Client: The target is a phosphoribosyltransferase domain-containing protein from the Parcubacteria group.

Target sequence: MKPPCSCCRYYRGHEFEKDVDRLWQMLLDINFDGVYGPPRGGLTLATALSHRLDIPQFLDGPKSRQTLVVDDIADKGTTLRPFADKGNLIITLFYHKQSITIPNIWLHEKKNKFIIYFWEKQECVNKNKSRS

Starting binder: MEKYKKEVKGMSLEEQVEFIEKIGEELKNDPDSGLSEEELKELDKLFLKVMKRFIKVNIDPETGRLSNDKVQQRMRLLQEIYDVMREAEEKKQ

Co-folded model of the target and the binder:
């Protein structure tokens, strides 16, 4: 894989495996009723944690305040806001410090880069206008 | 080196958290503090151990919820330190 430009950060599968293991170690003693990841960005982490923690994955939203809520990134934070307001524990891989929702646990700061996840088939587009 | 080996034995959770915060501030001010790649990996392990203990004390195991907003603020600071430690480790590779 070519080195990314300074505007992008590739998030690789081996990083994801280490991050999931770290989250599992942090969370294994907590009795969540399940995990929900808002589609599509939250599905990969939710599925991985459903397996590692041996808890159900919910596809249509959290079932209660005991549901672990996960996402790939808290960027603007609008998707996660309702769950944070209800008191669900919120975990993301990435956090942008300008997000209106602060996850309870986050593993990496975005630092104004565009994150390209290993499960995506995109390339860095720093020479074009960035998305609004 | 010696300060990292002393950290876990006999310390309360609050002392362990304060120790990690002190190390994080030192790394922010001097990212090339002379720590080897192996020493940085040992700090990563220490951080995870402290974080696991912090979560166990401050998150209700029956509901998965945090105790209060002050716990949230402390977790945010700890995670900022973790990010600094991870960046320092990556530079050594």
């Amino acid at each position: 894989m070519k080195p990314p430009c300074s505007c992008c950060r590739y998030y690789r599968g081996h990083e994801f495996e280490k991050d999931v293991d770290r989250l599992w170690q942090m969370l294994l003693d907590i009795n969540f009723d399940g995990v929900y990841g808002p589609p599509r960005g939250g599905l990969t982490l939710a599925t991985a944690l459903s397996h590692r923690l041996d808890i159900p994955q919910f596809l249509d939203g959290p079932k209660s305040r005991q549901t672990l809520v996960v996402d790939d990134i808290a960027d603007k934070g609008t998707t996660l806001r309702p769950f944070a307001d209800k008191g669900n524990l919120i975990i993301t891989l990435f956090y942008h410090k300008q997000s209106i929702t602060i996850p309870n646990i986050w593993l990496h700061e975005k630092k104004n880069k565009f994150i390209i996840y290993f499960w995506e088939k995109q390339e860095c587009v720093n020479k074009n206008k960035s998305r609004s | 080196m010696e300060k990292y080996k002393k950290e876990v034995k006999g310390m309360s959770l609050e002392e362990q958290v304060e120790f990690i915060e002190k190390i994080g501030e030192e790394l922010k001010n001097d990212p090339d503090s002379g720590l080897s790649e192996e020493e940085l990996k040992e700090l990563d392990k220490l951080f995870l151990k402290v974080m696991k203990r912090f979560i166990k004390v401050n998150i209700d195991p029956e509901t998965g919820r945090l105790s209060n907003d002050k716990v949230q603020q402390r977790m945010r600071l700890l995670q900022e330190i973790y990010d600094v430690m991870r960046e320092a480790e990556e530079k050594k590779q």

Consultant: Nothing here is measured; the structures and outcomes alike are computed predictions.

Client: In the binder, D44 forms a salt bridge with target R22, and E80 rests against target W106. Does it bind better with D44Q and E80L?

Consultant: No, it is predicted to bind far worse, and no reliable pose emerges. Glutamine lacks the charge to pair with target R22, which may matter, but either mutation could be responsible.

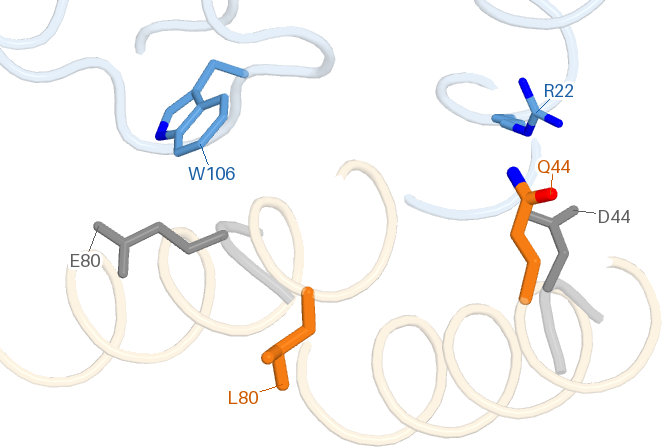
D44Q and E80L laid onto the starting pose near target R22 and W106, with old side chains gray, new ones orange and target residues blue. Here and below, any dashes link polar atoms that lie close in one sampled model; the text follows the consensus of the predictions, so the two can differ.

Client: Binder M51, in helix 3, lies against target M26. If we swap in M51R, does the binder hold on any differently?

Consultant: Yes, its predicted hold is much weaker, and its placement becomes uncertain. The likely cause is a charge forced into a nonpolar contact.

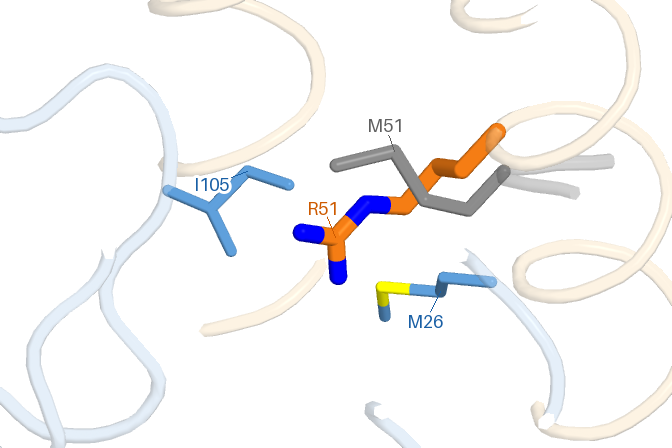
M51R beside target M26 and I105.

Client: The binder's loop residue R65 touches target G87 and sits near the target's own R65, while binder M75 meets target I105. What's the verdict on R65K with M75I?

Consultant: Unfavourable, with weaker predicted binding and no dependable pose. Lysine keeps the like-charge problem, and branched isoleucine may fit less well than flexible methionine, though their effects can't be separated.

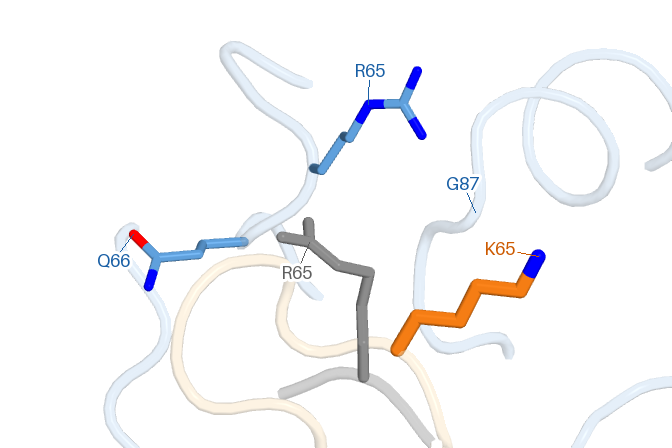
R65K near target R65, Q66 and G87.

Client: Binder E87, in helix 4, makes a salt bridge with target K111. Which direction does affinity move with E87H?

Consultant: Nowhere much; predicted affinity stays put. Histidine only grazes target K111, and binder M75 loses contact with target I105. That salt bridge seems dispensable here, and the starting design remains the current lead.

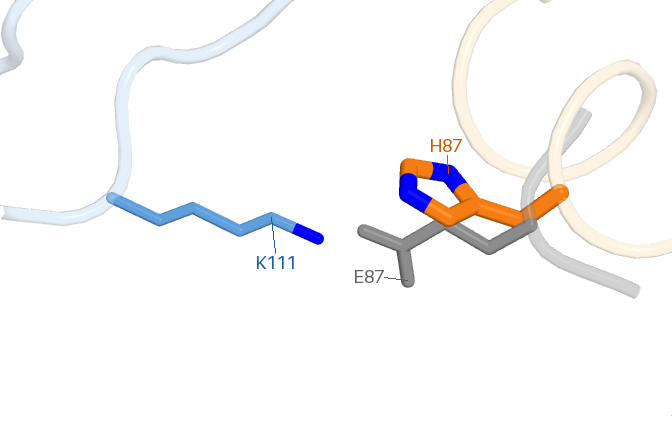
E87H beside target K111.

Client: Back to binder R65, next to target G87 and R65. If R65F went in, would the complex be more or less stable?

Consultant: More stable, by prediction, so this variant becomes the current lead. The phenylalanine lies against target L89, and its backbone hydrogen-bonds to that of target G87. The pose shifts: binder I55 moves from target M26 to I30, and binder K52 replaces K56 in pairing with target D29. Trading charge repulsion for a nonpolar contact probably explains the gain.

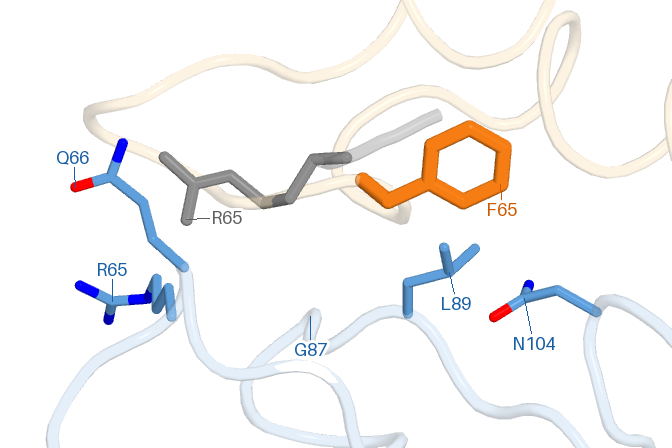
R65F with target R65, Q66, G87, L89 and N104.

Client: In helix 4, binder R76 leans on target I102, and binder D83 now hydrogen-bonds to target W106. Is binding better with R76V and D83Y?

Consultant: No, the prediction is far worse. Tyrosine reaches target W106 and E109 and hydrogen-bonds to K111, but valine makes no lasting contact. Losing arginine's reach may be costly, or the tyrosine may be too bulky.

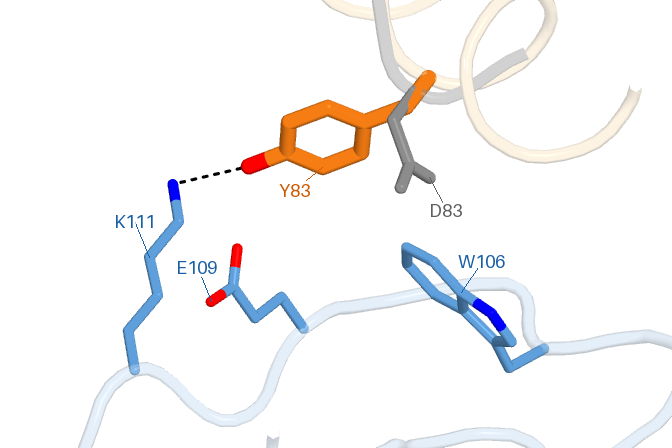
D83Y near target W106, E109 and K111.

Client: Binder L66 touches target N104, and binder Q79 sits against target W106, hydrogen-bonding to its backbone. Does the hold change with L66P and Q79K?

Consultant: Yes, the modelled hold weakens. Lysine keeps the backbone bond and also reaches target L107, but proline loses touch with the target, and binder Y82 and D83 lose contacts with target L107 and W106, respectively. Proline may distort the loop, and lysine's charge may be hard to bury.

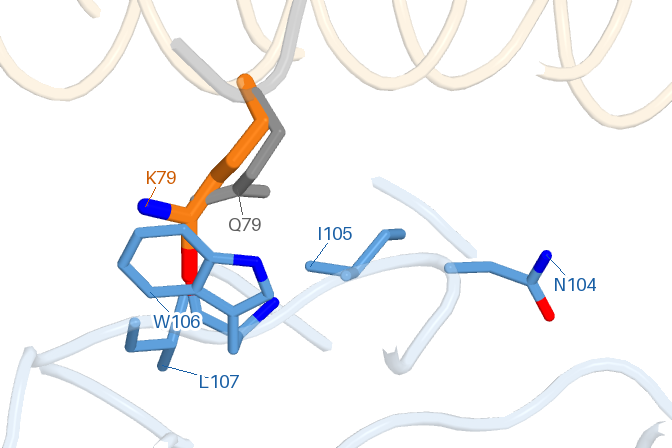
Q79K alongside target N104, I105, W106 and L107.

Client: Binder Q79 and D83 both hydrogen-bond to target W106, while binder E90 has no regular partner. What's the verdict on Q79N, D83V and E90K?

Consultant: Favourable: predicted binding improves, and all three join the current lead. Asparagine keeps the backbone bond and fits against target I105 and W106. Valine just brushes target W106 through E109, and lysine pairs with target E15, despite target R9 nearby. Shorter side chains may let helix 4 settle closer, but no single mutation can take the credit.

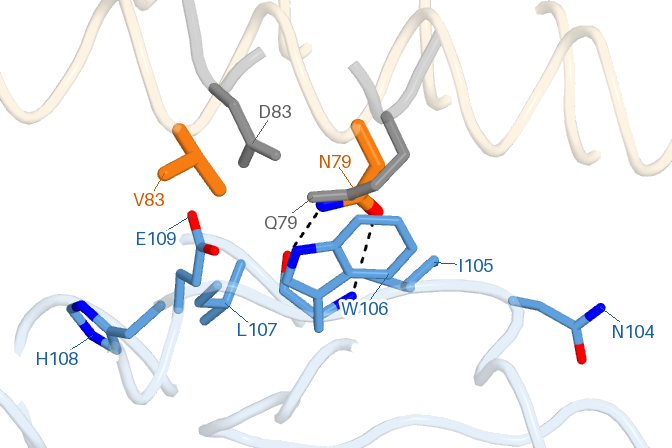
Q79N and D83V along the target stretch from N104 to E109.

Client: Binder M51 still meets target M26, and binder Q72 now has no consistent contact. Which way does affinity move with M51L and Q72F?

Consultant: Upward in the prediction, and both are carried forward. Leucine preserves the contact with target M26, and phenylalanine settles against target L89. Covering that leucine is a plausible benefit, though M51L and the altered contacts along helix 3 may contribute.

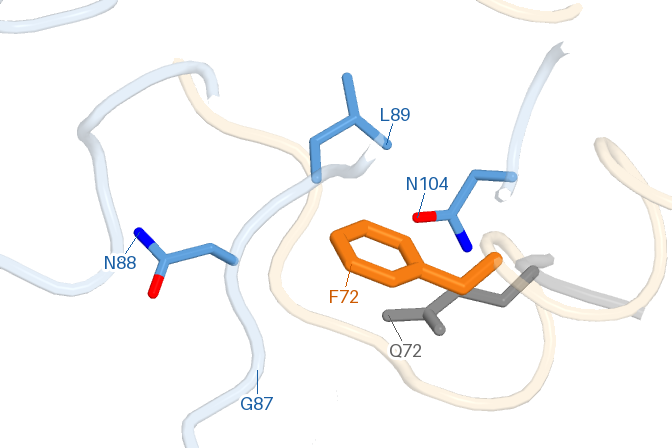
Q72F near target G87, N88, L89 and N104, with the old binder laid onto the new pose.

Client: Binder D44 and Y82 both bond to target R22, and that tyrosine also touches target M26. Binder R76 now hydrogen-bonds to the backbone of target I102 and P103. Would D44S, R76K and Y82K make the complex more or less stable?

Consultant: Much less stable, as computed, with no trustworthy pose. Target R22 would lose an acidic partner and face a positive charge, and lysine probably can't reproduce arginine's spread of hydrogen bonds. Any of these could contribute.

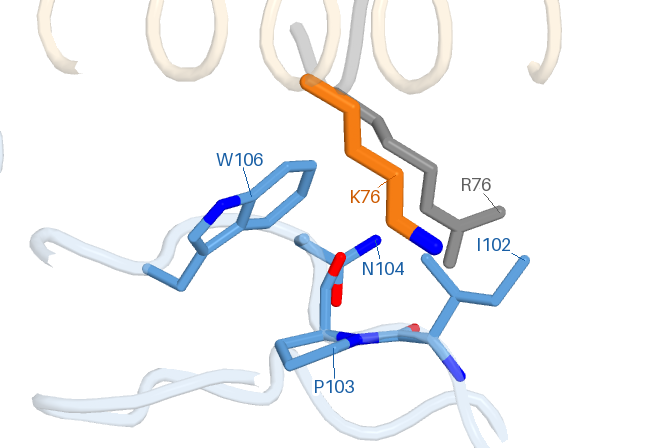
R76K laid onto the earlier pose, near target I102, P103, N104 and W106.

Client: Binder R76 and E80 both lie against target W106, and binder E87 pairs with target K111. Does it bind better with R76H, E80D and E87S?

Consultant: No, predicted binding is far worse, and the pose is too uncertain to read. Since E87H was tolerated earlier, I suspect the shorter side chains at 76 and 80, though this variant doesn't isolate them.

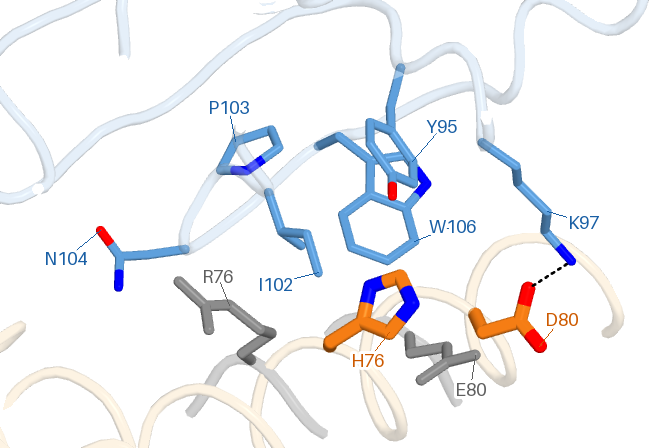
R76H and E80D near target residues including I102, P103, N104 and W106.

Client: Binder K52 touches target Q25, and binder M85 has no settled contact with the target. Does it hold on any differently with K52R and M85V?

Consultant: Not really; the expected hold is about the same, and neither is kept. Arginine touches target Q25 and L28, while valine stays out of the interface. One long, positive side chain apparently serves as well as another at 52.

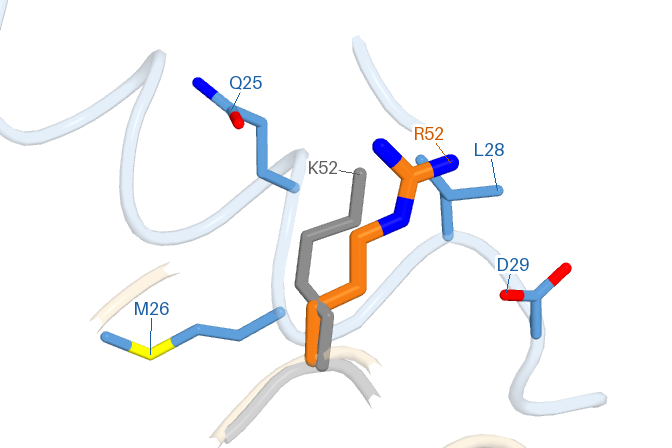
K52R beside target Q25, M26, L28 and D29.

Client: Binder F72 covers target L89, and binder N79 sits against target I105 and W106, bonding to the latter's backbone. What's the verdict on F72V with N79E?

Consultant: Strongly unfavourable, with much weaker predicted binding and no convincing placement. Valine may fall short of target L89, and glutamate would bring a charge to the target backbone with no side-chain hydrogen to donate.

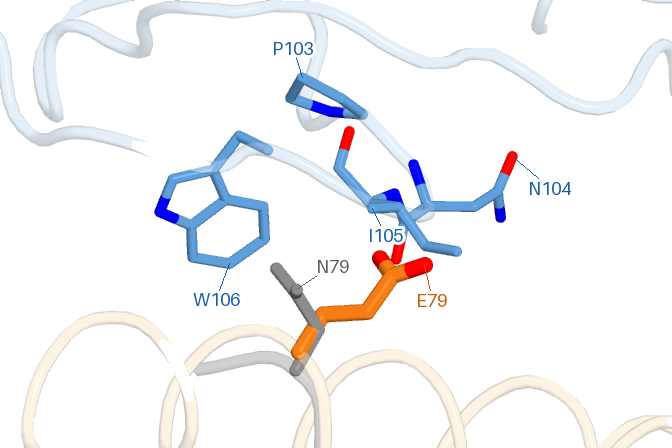
N79E laid onto the earlier pose, beside target P103, N104, I105 and W106.

Client: Binder R76 bonds to the backbone of target I102 and P103 and rests on target I102 and W106. Where does affinity go with R76Q alone?

Consultant: Downward, according to the prediction. Glutamine still touches target I102 and hydrogen-bonds to target W106 and the backbone of P103 and N104, so the contacts don't readily explain the drop. Arginine's length and charge may suit these backbone carbonyls better.

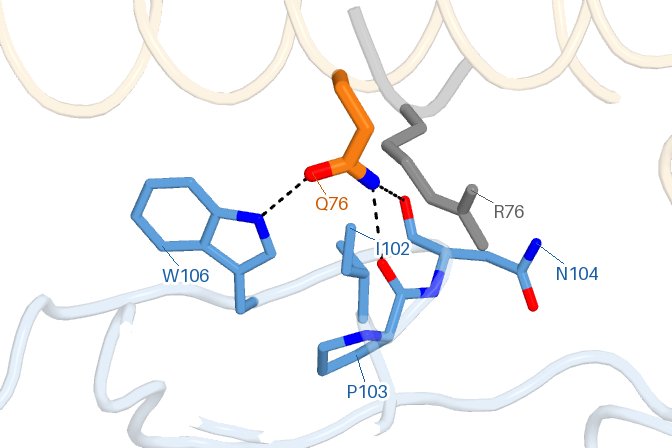
R76Q with target I102, P103, N104 and W106.

Client: Binder I55 nestles against target M26 and I30, and binder E87 pairs with target K111. Would the complex be more or less stable with I55K and E87A?

Consultant: Far less stable, as modelled. Lysine keeps those neighbours and hydrogen-bonds to the backbone of target Q25, M26 and L28, while alanine gives up the salt bridge. Other helix 3 contacts disappear too. Given the neutral E87H result, the likelier cause is a charge on a nonpolar patch.

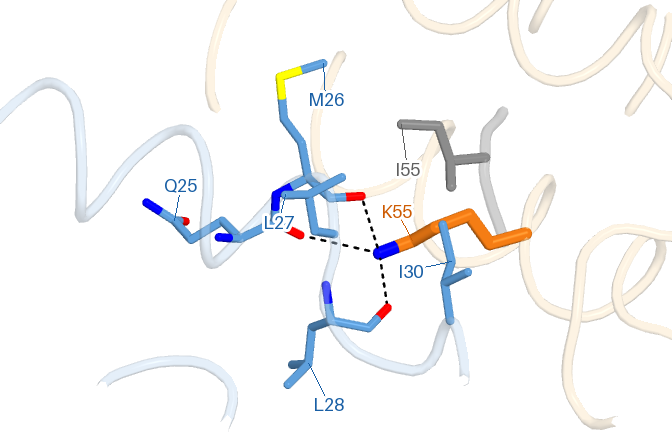
I55K beside target Q25, M26, L27, L28 and I30.

Client: Binder E80 touches target W106. Binder R86 pairs with target D19 and bonds to the backbone of target L107, but presses against target R22. Is binding better with E80Q and R86L?

Consultant: Yes, it is predicted to be better, making this the current lead. Glutamine stays on target W106, leucine fits against target R22 and L107, and binder E89 gains a salt bridge with target R22. Relief of repulsion may outweigh the lost polar bonds, although E80Q could also help.

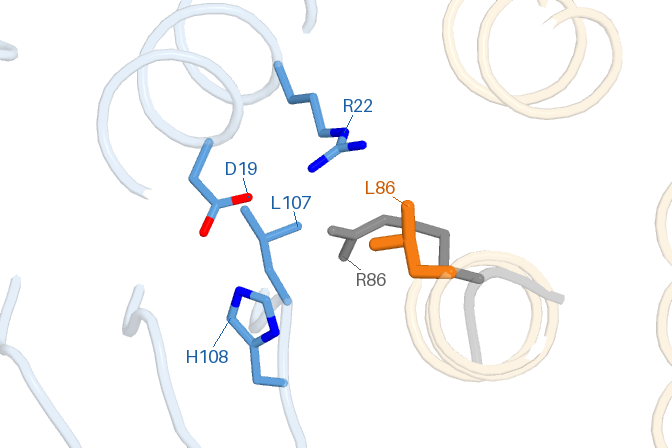
R86L among target D19, R22, L107 and H108.

Client: Binder N79 still lies against target I105 and W106, with its backbone hydrogen bond. Does the hold change with N79D?

Consultant: Yes, the predicted hold weakens sharply. The pose shifts, aspartate makes no lasting contact, and contacts with target Q25 and D29 are lost. The two side chains are nearly the same shape, so the cause is probably replacing a hydrogen-bond donor with a negative charge.

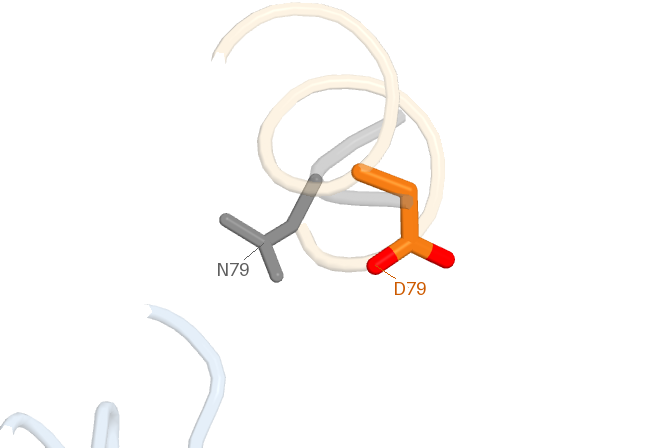
N79D with the old binder laid onto the new pose and no target residue close enough to draw.

Client: In the binder's loop, I59 touches target D29 and I30, and F65 now meets target I30, F32, R65 and Q66. Binder L86 rests on target R22 and L107. What's the verdict on I59L, F65R and L86R?

Consultant: Very unfavourable, with far weaker predicted binding in a different pose. Binder L59 lands on target L89 and I105, binder R65 finds no steady partner, and binder R86 pairs with target E15 near R9. Restoring both arginines plausibly makes the previous pose repulsive, while the effect of I59L is unresolved.

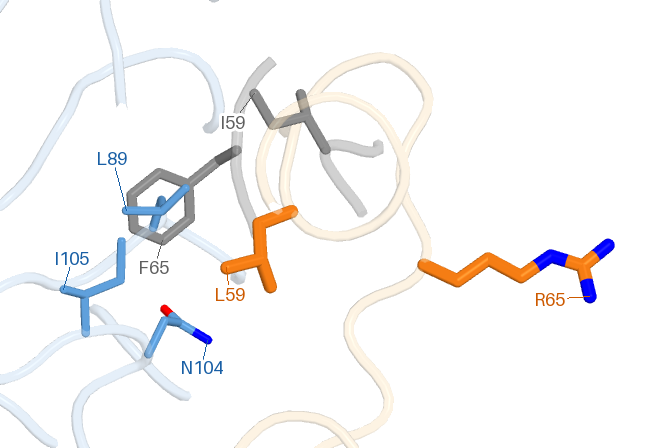
F65R and I59L near target L89, N104 and I105, with the old binder laid onto the new pose.

Client: Which design comes out best overall?

Consultant: The one carrying M51L, R65F, Q72F, Q79N, E80Q, D83V, R86L and E90K. Its predicted binding is far better than the starting design's, and its interface is modelled with confidence.

Final binder: MEKYKKEVKGMSLEEQVEFIEKIGEELKNDPDSGLSEEELKELDKLFLKVLKRFIKVNIDPETGFLSNDKVFQRMRLLNQIYVVMLEAEKKKQ

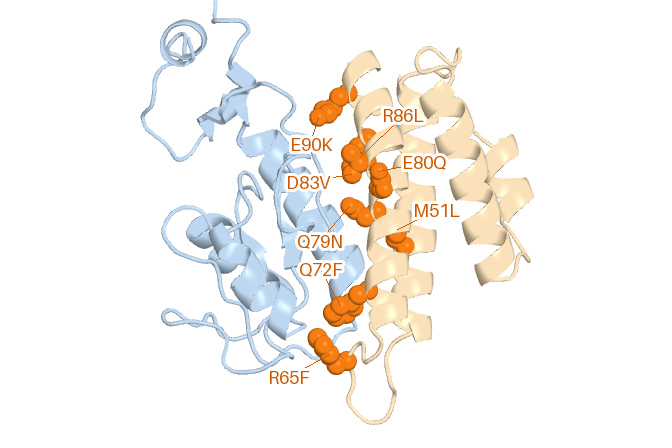
The whole final complex, with the target pale blue, the binder pale orange and side chains that differ from the start as orange spheres.

Client: So what does this target want from a binder?

Consultant: The predictions favour nonpolar side chains over its nonpolar patches. Binder L48, I55, I59 and F65 cover the area around target M26 and I30, binder F72 and M75 cover target L89 and I105, and binder V83 and L86 meet target L107. Phenylalanine at 65 is the only gain traced to a single mutation.

They also favour hydrogen-bond donors facing the target backbone from I102 to W106: arginine at binder position 76 and a neutral amide at 79. Around target R22, they favour acidic or uncharged partners, as binder D44, Y82, L86 and E89 provide, though that evidence comes from combined mutations. Binder positions 52 and 87 appear more forgiving.

They argue against an acid at binder position 79, a shorter side chain at 76 and arginine at 51. Positive charge also looks unwelcome at 55, and at 65, 82 and 86, where it would face the target's own arginines.